An exposed β-sheet is an awkward surface for a nanobody to grip. The site on this target, an MD-2-related lipid-recognition domain-containing protein from Varroa, combines strands with loops and a short helical turn. Hydrophobic side chains lie among charges of both signs, so a binder has to cover the former without leaving the latter badly paired.

Target sequence: MAAITTAQNEVRTTPCANPGKGKLRMLTATPCHSDPCEIKKGGVTTFDFVFVPDMTSTTFRVDAYVSIMGFTIRIPGIEPDLCKAAVRCPINKDEPVIGGFNMSVPKVPIRRTVVEVKITGDHGMMSCFTHSILLA

Starting nanobody sequence: EVQLVESGGGLVQAGGSLRLSCAASGFTSEPFTVYWYRQAPGKEREWVAAITKYGVDYYADSVKGRFTISRDNSKNTVYLQMNSLKPEDTAVYYCNVEERPYYRKRNDYWGQGTQVTVSS

Predicted starting complex, target first:
Amino acid sequence: MAAITTAQNEVRTTPCANPGKGKLRMLTATPCHSDPCEIKKGGVTTFDFVFVPDMTSTTFRVDAYVSIMGFTIRIPGIEPDLCKAAVRCPINKDEPVIGGFNMSVPKVPIRRTVVEVKITGDHGMMSCFTHSILLA
Amino acid sequence: EVQLVESGGGLVQAGGSLRLSCAASGFTSEPFTVYWYRQAPGKEREWVAAITKYGVDYYADSVKGRFTISRDNSKNTVYLQMNSLKPEDTAVYYCNVEERPYYRKRNDYWGQGTQVTVSS
Repeated sequence: MAAITTAQNEVRTTPCANPGKGKLRMLTATPCHSDPCEIKKGGVTTFDFVFVPDMTSTTFRVDAYVSIMGFTIRIPGIEPDLCKAAVRCPINKDEPVIGGFNMSVPKVPIRRTVVEVKITGDHGMMSCFTHSILLA
Repeated sequence: EVQLVESGGGLVQAGGSLRLSCAASGFTSEPFTVYWYRQAPGKEREWVAAITKYGVDYYADSVKGRFTISRDNSKNTVYLQMNSLKPEDTAVYYCNVEERPYYRKRNDYWGQGTQVTVSS
């Protein structure tokens, strides 16, 4: 029964080559009904995460990058310092950080891309992972 | 206006059970994530348990297997079932509700706390 609750809207992720020591436990997108998730262009998609840090940190930054036609572009409009937003800081070693953000994806002429996400704290990168999306 | 109402604290013998409630009102449109924290006299506040808006639960090692967090979204209420209580569980228990913002923290709500006292 637990698998049903963890599978809903869950985004499949792949660690980066240098994944960091923190542990991403969950990433969801609302709505998401396929793998890869299909995300509406021009709309708002809600992302939720659960992250377990490997160390205490007074900062918690999330940066996301997309590849568009061979270029890597930082996704704008997301407050990178989530301590100012959805995350209560300091974050503590082994205590889950439960947070999220909304993302607006503009109408661009691509159908699929890979999003790379980096989570950074006081002592550097804690996590790096990728996930694929389809853009409708 | 968002309001948190905590209940269920009290005095209990070691080995006993209590069920804490955290009722949230004034939230209208989105499910919320709830944390339980506790603070014993002379100690720092420590995290106890959390339940995400999707119902996924997490526990601190010190309470795993004894405490169960659950939610009833129809009542906007989260429960902390505390079994096999020990004197070391004596503390003021706080619920903490975070409403999800777009890119700024809008809401970080705390209850006033409820005292749990476990006698030996």

Numbering runs sequentially along each chain and follows no antibody scheme. All structures and effects here came from comparing computed models of the complex, and none was measured. Each trial was made on the baseline, meaning the best design up to that point. The first baseline was the starting nanobody, which the modelling could not place reliably on the target.

## Trial 1: Tyr103 to Ser

Engineered into the baseline, Tyr103 to Ser was predicted to leave binding about the same. It swapped a large aromatic ring in CDR3 for a small polar group, but neither version had a dependable pose from which to read contacts. The baseline stayed.

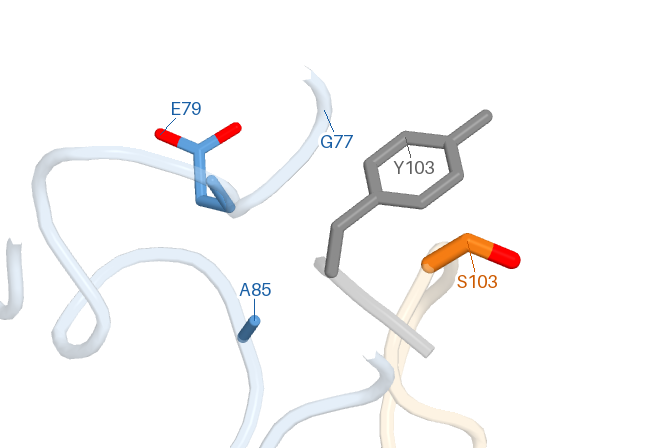
Binder Tyr103 to Ser with target Gly77, Glu79 and Ala85, showing the old side chain in gray, the new one in orange and the target's residues in blue. These views use one predicted model apiece and draw its polar contacts as dashes; only those that persist from model to model count as bonds in the text.

## Trial 2: Lys53 to Asn and Pro101 to Met

Introducing Lys53 to Asn and Pro101 to Met lowered the predicted affinity, and both were dropped. One removed a positive charge from CDR2, and the other a backbone constraint from CDR3. With the pose still uncertain, neither could be singled out.

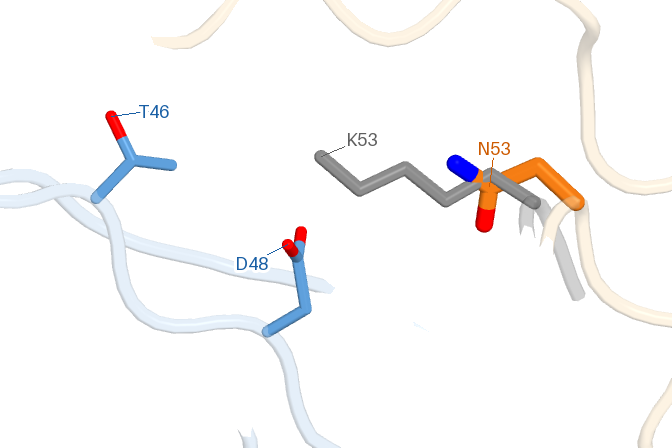
Binder Lys53 to Asn, with target Thr46 and Asp48.

## Trial 3: Asp108 to Tyr

With Asp108 to Tyr, binding was expected to be poorer. This CDR3 position lost its negative charge and gained bulk, although no reliable contacts showed which mattered. Asp108 was retained.

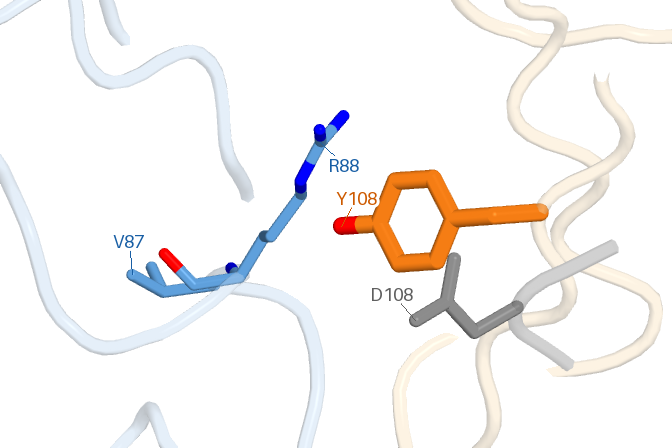
Binder Asp108 to Tyr, with target Val87 and Arg88.

## Trial 4: Asn96 to Ala and Lys105 to Phe

Built into the baseline together, Asn96 to Ala and Lys105 to Phe loosened predicted binding. Both made CDR3 more hydrophobic, yet the nanobody still found no convincing position on the target. The pair was discarded.

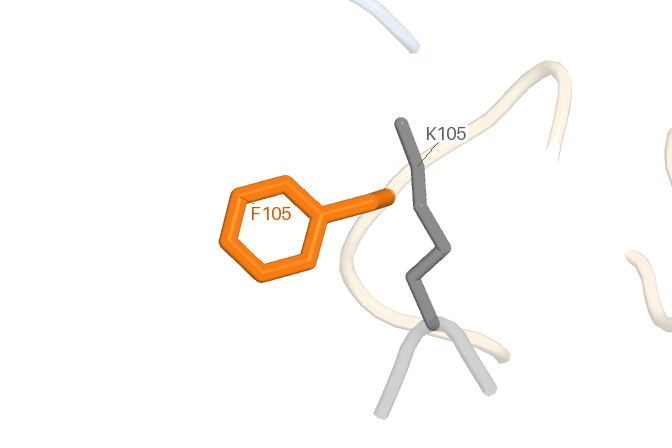
Binder Lys105 to Phe, with the old binder overlaid on the new pose and no target residue near enough to draw.

## Trial 5: Thr52 to Ser and Tyr54 to Met

Introducing Thr52 to Ser and Tyr54 to Met reduced the computed affinity. CDR2 gave up a methyl group and exchanged a rigid ring for a flexible chain. The models were too uncertain to explain the loss, and neither replacement was kept.

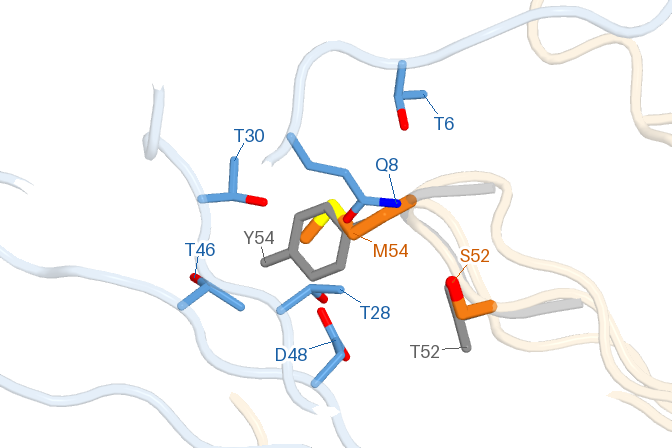
Binder Thr52 to Ser and Tyr54 to Met, with the old binder overlaid on the new pose, alongside target Thr6, Gln8, Thr28, Thr30, Thr46 and Asp48.

## Trial 6: Tyr103 to Asp and Lys105 to Gly

With Tyr103 to Asp and Lys105 to Gly, binding was expected to be comparable. CDR3 became more negative and probably more flexible, but its placement remained unresolved. The baseline did not change.

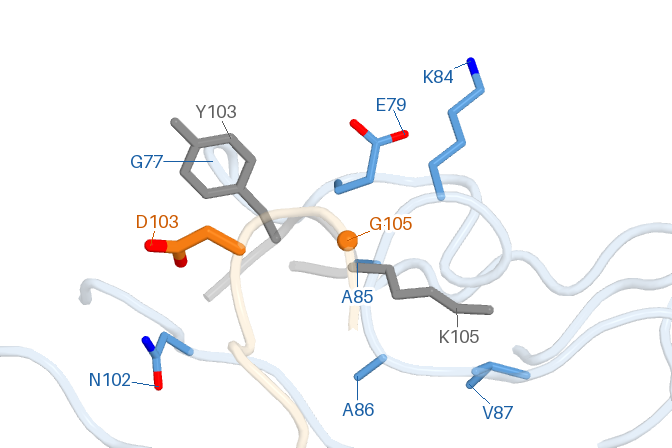
Binder Tyr103 to Asp and Lys105 to Gly, with target residues including Glu79, Lys84, Ala85 and Ala86.

## Trial 7: Lys105 to Gly

Engineered in alone, Lys105 to Gly weakened predicted binding and was not kept. The same CDR3 replacement had been tolerated alongside Asp103, a difference that these uncertain poses could not explain.

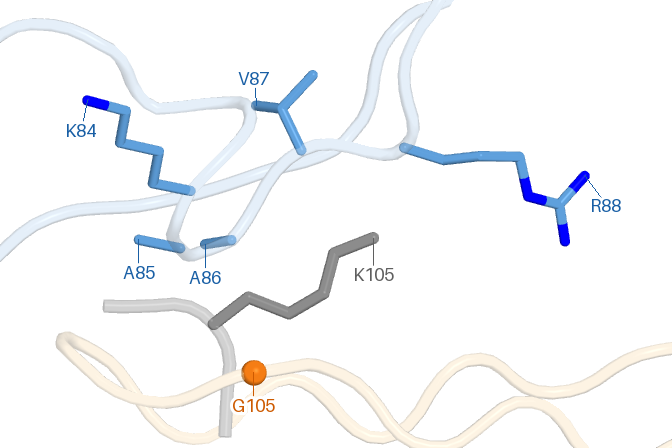
Binder Lys105 to Gly, with target Lys84 through Arg88.

## Trial 8: Asp108 to Arg

Introducing Asp108 to Arg lowered the modelled affinity, so Asp stayed. Both removing and reversing this CDR3 charge had now fared badly. That suggested the acid was useful, though there was no trustworthy pose to confirm it.

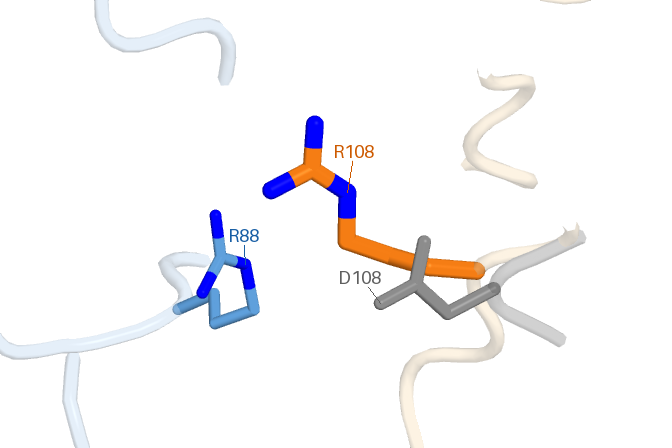
Binder Asp108 to Arg, with target Arg88 and the old binder overlaid on the new pose.

## Trial 9: Tyr54 to Thr

With Tyr54 to Thr, binding was predicted to be poorer. Thr preserved a hydroxyl in CDR2 but offered much less surface than the ring. No reliable contacts accounted for the result, and Tyr54 remained.

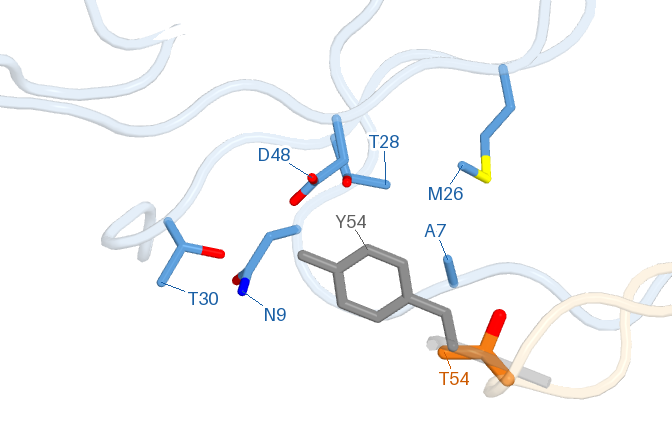
Binder Tyr54 to Thr, with target Ala7, Asn9, Met26, Thr28, Thr30 and Asp48.

## Trial 10: Tyr58 to Arg

Placed in the baseline, Tyr58 to Arg loosened computed binding and was dropped. A flat aromatic side chain in CDR2 became a long, positive one, again without a pose firm enough to interpret.

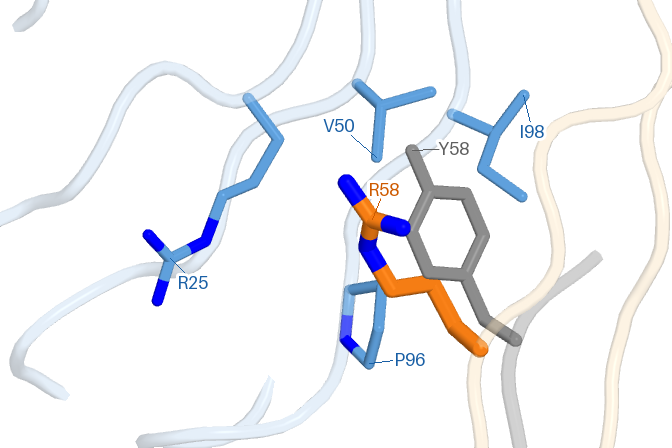
Binder Tyr58 to Arg, with target Arg25, Val50, Pro96 and Ile98.

## Trial 11: Thr52 to Ala

Introducing Thr52 to Ala reduced the predicted affinity. This CDR2 position lost both its hydroxyl and its branching, and the unsettled model could not distinguish their effects. Thr52 was retained.

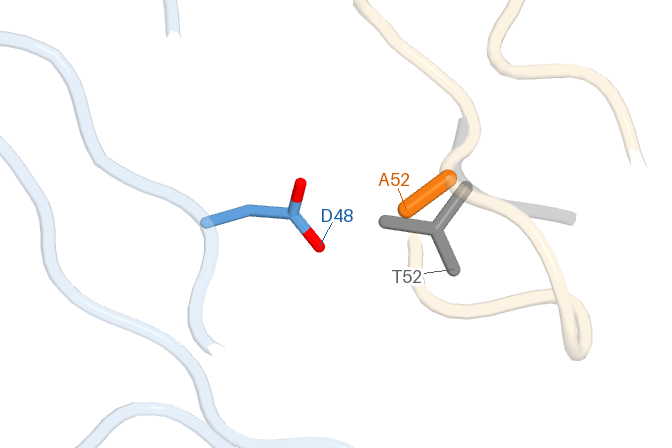
Binder Thr52 to Ala, with target Asp48 and the old binder overlaid on the new pose.

## Trial 12: Thr33 to Ser

With Thr33 to Ser, binding was expected to be far better, and this design became the baseline. The nanobody now had a credible pose, with Ser33 in CDR1 resting against Ile98 on a target strand.

Ser differs from Thr only in lacking a methyl group. That methyl may have crowded the branched Ile98 or the neighbouring binder side chains, keeping the surfaces from settling together. This was only an inference, since the Thr version offered no reliable structure for comparison.

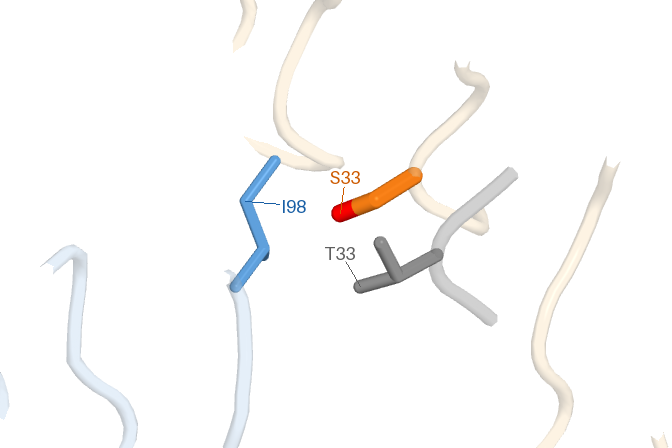
Binder Thr33 to Ser, with target Ile98.

## Trial 13: Tyr35 to Glu

Engineered into the new baseline, Tyr35 to Glu loosened predicted binding. The CDR1 tyrosine had both lain against target Ile98 and hydrogen-bonded to its backbone. Glu35 gave up those contacts for a salt bridge with target Arg88, and binder Arg100 gained another with target Asp48.

Meanwhile, binder Tyr37 lost its hydrogen bond and packing with target Glu95, and binder Thr52 came away from Ile98. Two new salt bridges apparently could not make up for the lost close fit. Tyr35 stayed.

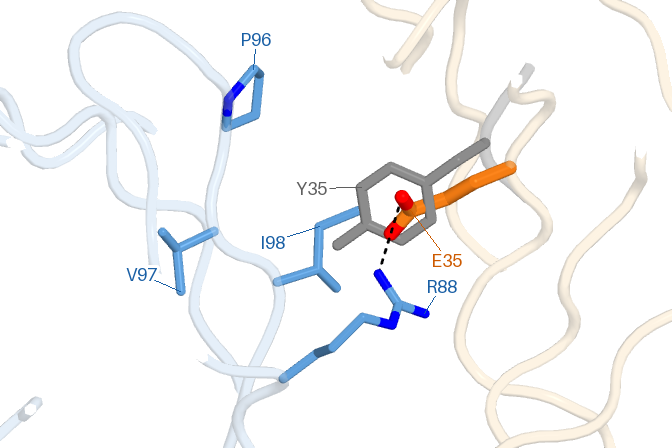
Binder Tyr35 to Glu, with target Arg88, Pro96, Val97 and Ile98.

## Trial 14: Arg100 to Gln and Arg106 to Phe

Introducing Arg100 to Gln and Arg106 to Phe raised the predicted affinity, and both CDR3 replacements were carried forward. Gln100 did what Arg100 had done, hydrogen-bonding to the backbone of target Ala86 and Ile98 and touching Ala86.

More changed at position 106. Arg had packed against target Ala85, Val87 and Arg88, which put two positive charges close together. Phe covered Ala86, Val87 and Arg88, and its backbone formed a hydrogen bond with that of Ala85. Relief of charge repulsion was a plausible reason for the gain, but neither replacement was tested alone.

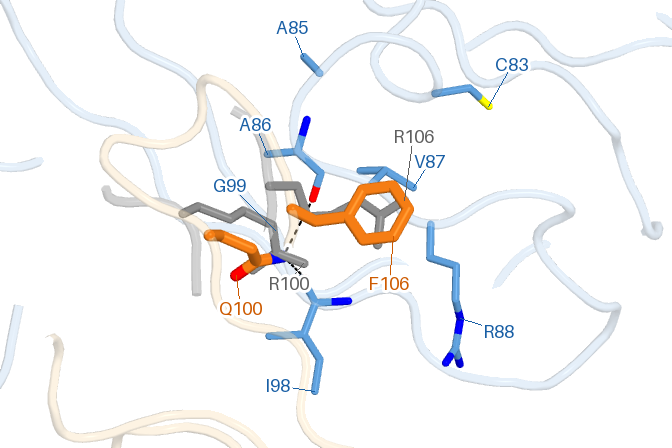
Binder Arg100 to Gln and Arg106 to Phe, with target residues including Ala85, Ala86, Val87, Arg88 and Ile98.

## Trial 15: Phe106 to Leu

With Phe106 to Leu, binding was expected to be better, and Leu entered the baseline. It kept the backbone hydrogen bond to target Ala85 and the packing against Ala86 and Arg88, while losing touch with Val87. The contacts alone did not explain the gain. Perhaps the smaller hydrophobic side chain sat more comfortably where the target's helical turn runs into a loop.

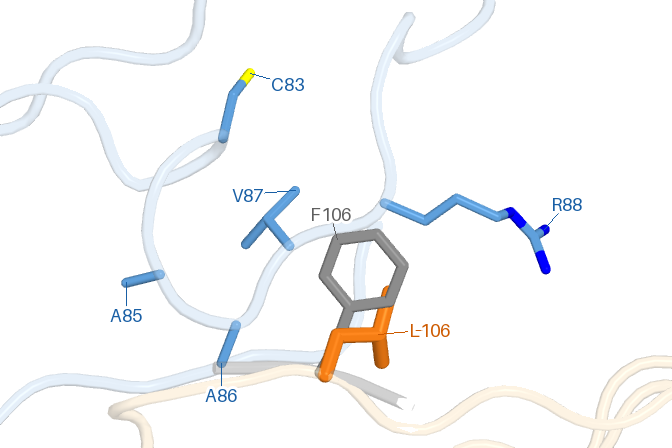
Binder Phe106 to Leu, with target Cys83, Ala85, Ala86, Val87 and Arg88.

## Trial 16: Tyr103 to Asp

Built into this baseline, Tyr103 to Asp weakened modelled binding and was not kept. The CDR3 tyrosine had spread across target Thr46, Asp48, Ala86, Gly99, Gly100 and Phe101, with a hydrogen bond to Asp48. Asp103 made no lasting contact. Binder Gln100 also lost its packing on Ala86, and the backbone of binder Tyr102 lost its hydrogen bond to target Asn102. Binder Lys105 reached target Lys84 and the Cys83 backbone, without offsetting the loss.

Glycines leave room for a ring to lie close to a sheet, whereas a short acid covers little and could be repelled by Asp48. Ser and Asp had probably been tolerated here in trials 1 and 6 because there was no settled interface to disrupt.

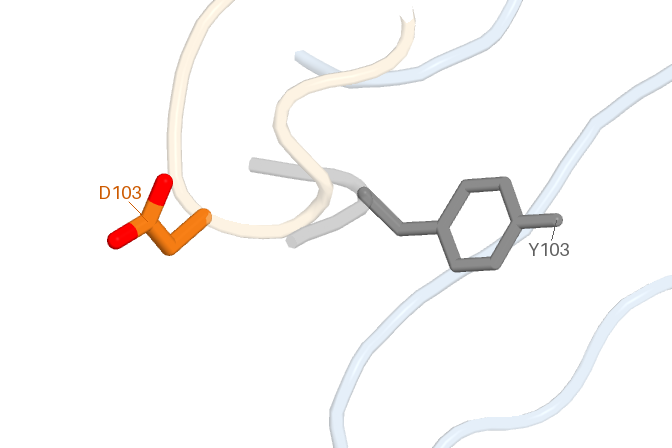
Binder Tyr103 to Asp, with the old binder overlaid on the new pose and no target residue within drawing range.

## Trial 17: Leu106 to Lys

Introducing Leu106 to Lys sharply lowered the predicted affinity, so Leu stayed. Lys106 held no stable contact, losing the backbone bond to target Ala85 and the packing on Ala86 and Arg88. Elsewhere in CDR3, Tyr102 lost its bond to target Asn102, and Tyr103 lost its packing on target Thr46 and its bond to Asp48. Binder Glu98 gained only some packing against Arg88.

The likely cause was a positive charge returning beside Arg88 and unsettling the loop. That reading fitted the whole series at position 106, where designs with Leu or Phe outperformed those with Arg or Lys.

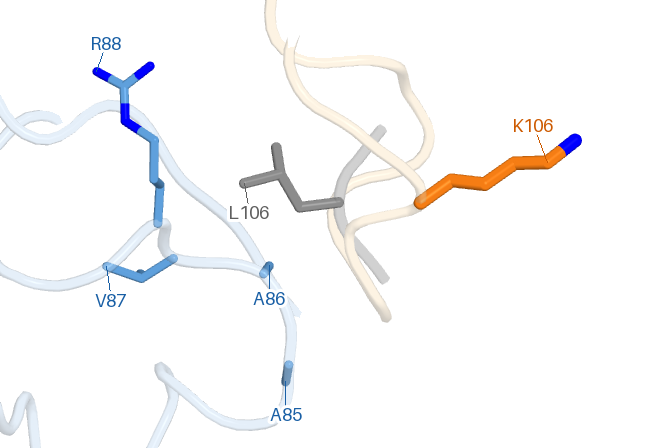
Binder Leu106 to Lys, with target Ala85, Ala86, Val87 and Arg88.

## The resulting design and its interface

The best design came from trial 15 and carried Thr33 to Ser, Arg100 to Gln and Arg106 to Leu. It had a confidently modelled interface and was predicted to bind far better than the start.

Final sequence: EVQLVESGGGLVQAGGSLRLSCAASGFTSEPFSVYWYRQAPGKEREWVAAITKYGVDYYADSVKGRFTISRDNSKNTVYLQMNSLKPEDTAVYYCNVEEQPYYRKLNDYWGQGTQVTVSS

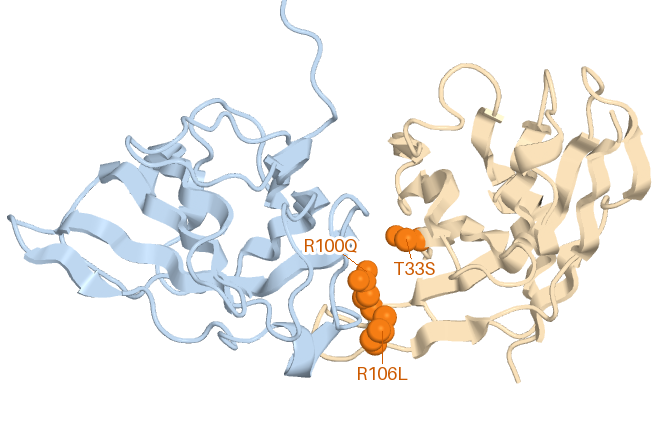
The whole final complex, with the target in pale blue, the binder in pale orange and the side chains that differ from the start as orange spheres.

The predictions favored a close fit around target Ile98, with a small Ser at binder position 33, Thr52 alongside, and Tyr35 and Gln100 bonding to the target's backbone. Binder aromatics covered much of the surrounding surface. Tyr103 lay over the target's glycines and bonded to Asp48, Tyr58 met Arg25, Val50 and Pro96, and framework Tyr37 and Trp47 enclosed Glu95.

Target Arg88 was the other focus. It formed salt bridges with binder Glu98 and Asp108 and hydrogen bonds with Asn96 and Tyr37, which may explain in hindsight why Asp108 was hard to replace. Beside it, the models preferred a medium-sized hydrophobic residue at binder position 106. They argued against a positive charge there, against even an extra methyl at position 33, and against trading the well-seated tyrosines at 35 and 103 for acids.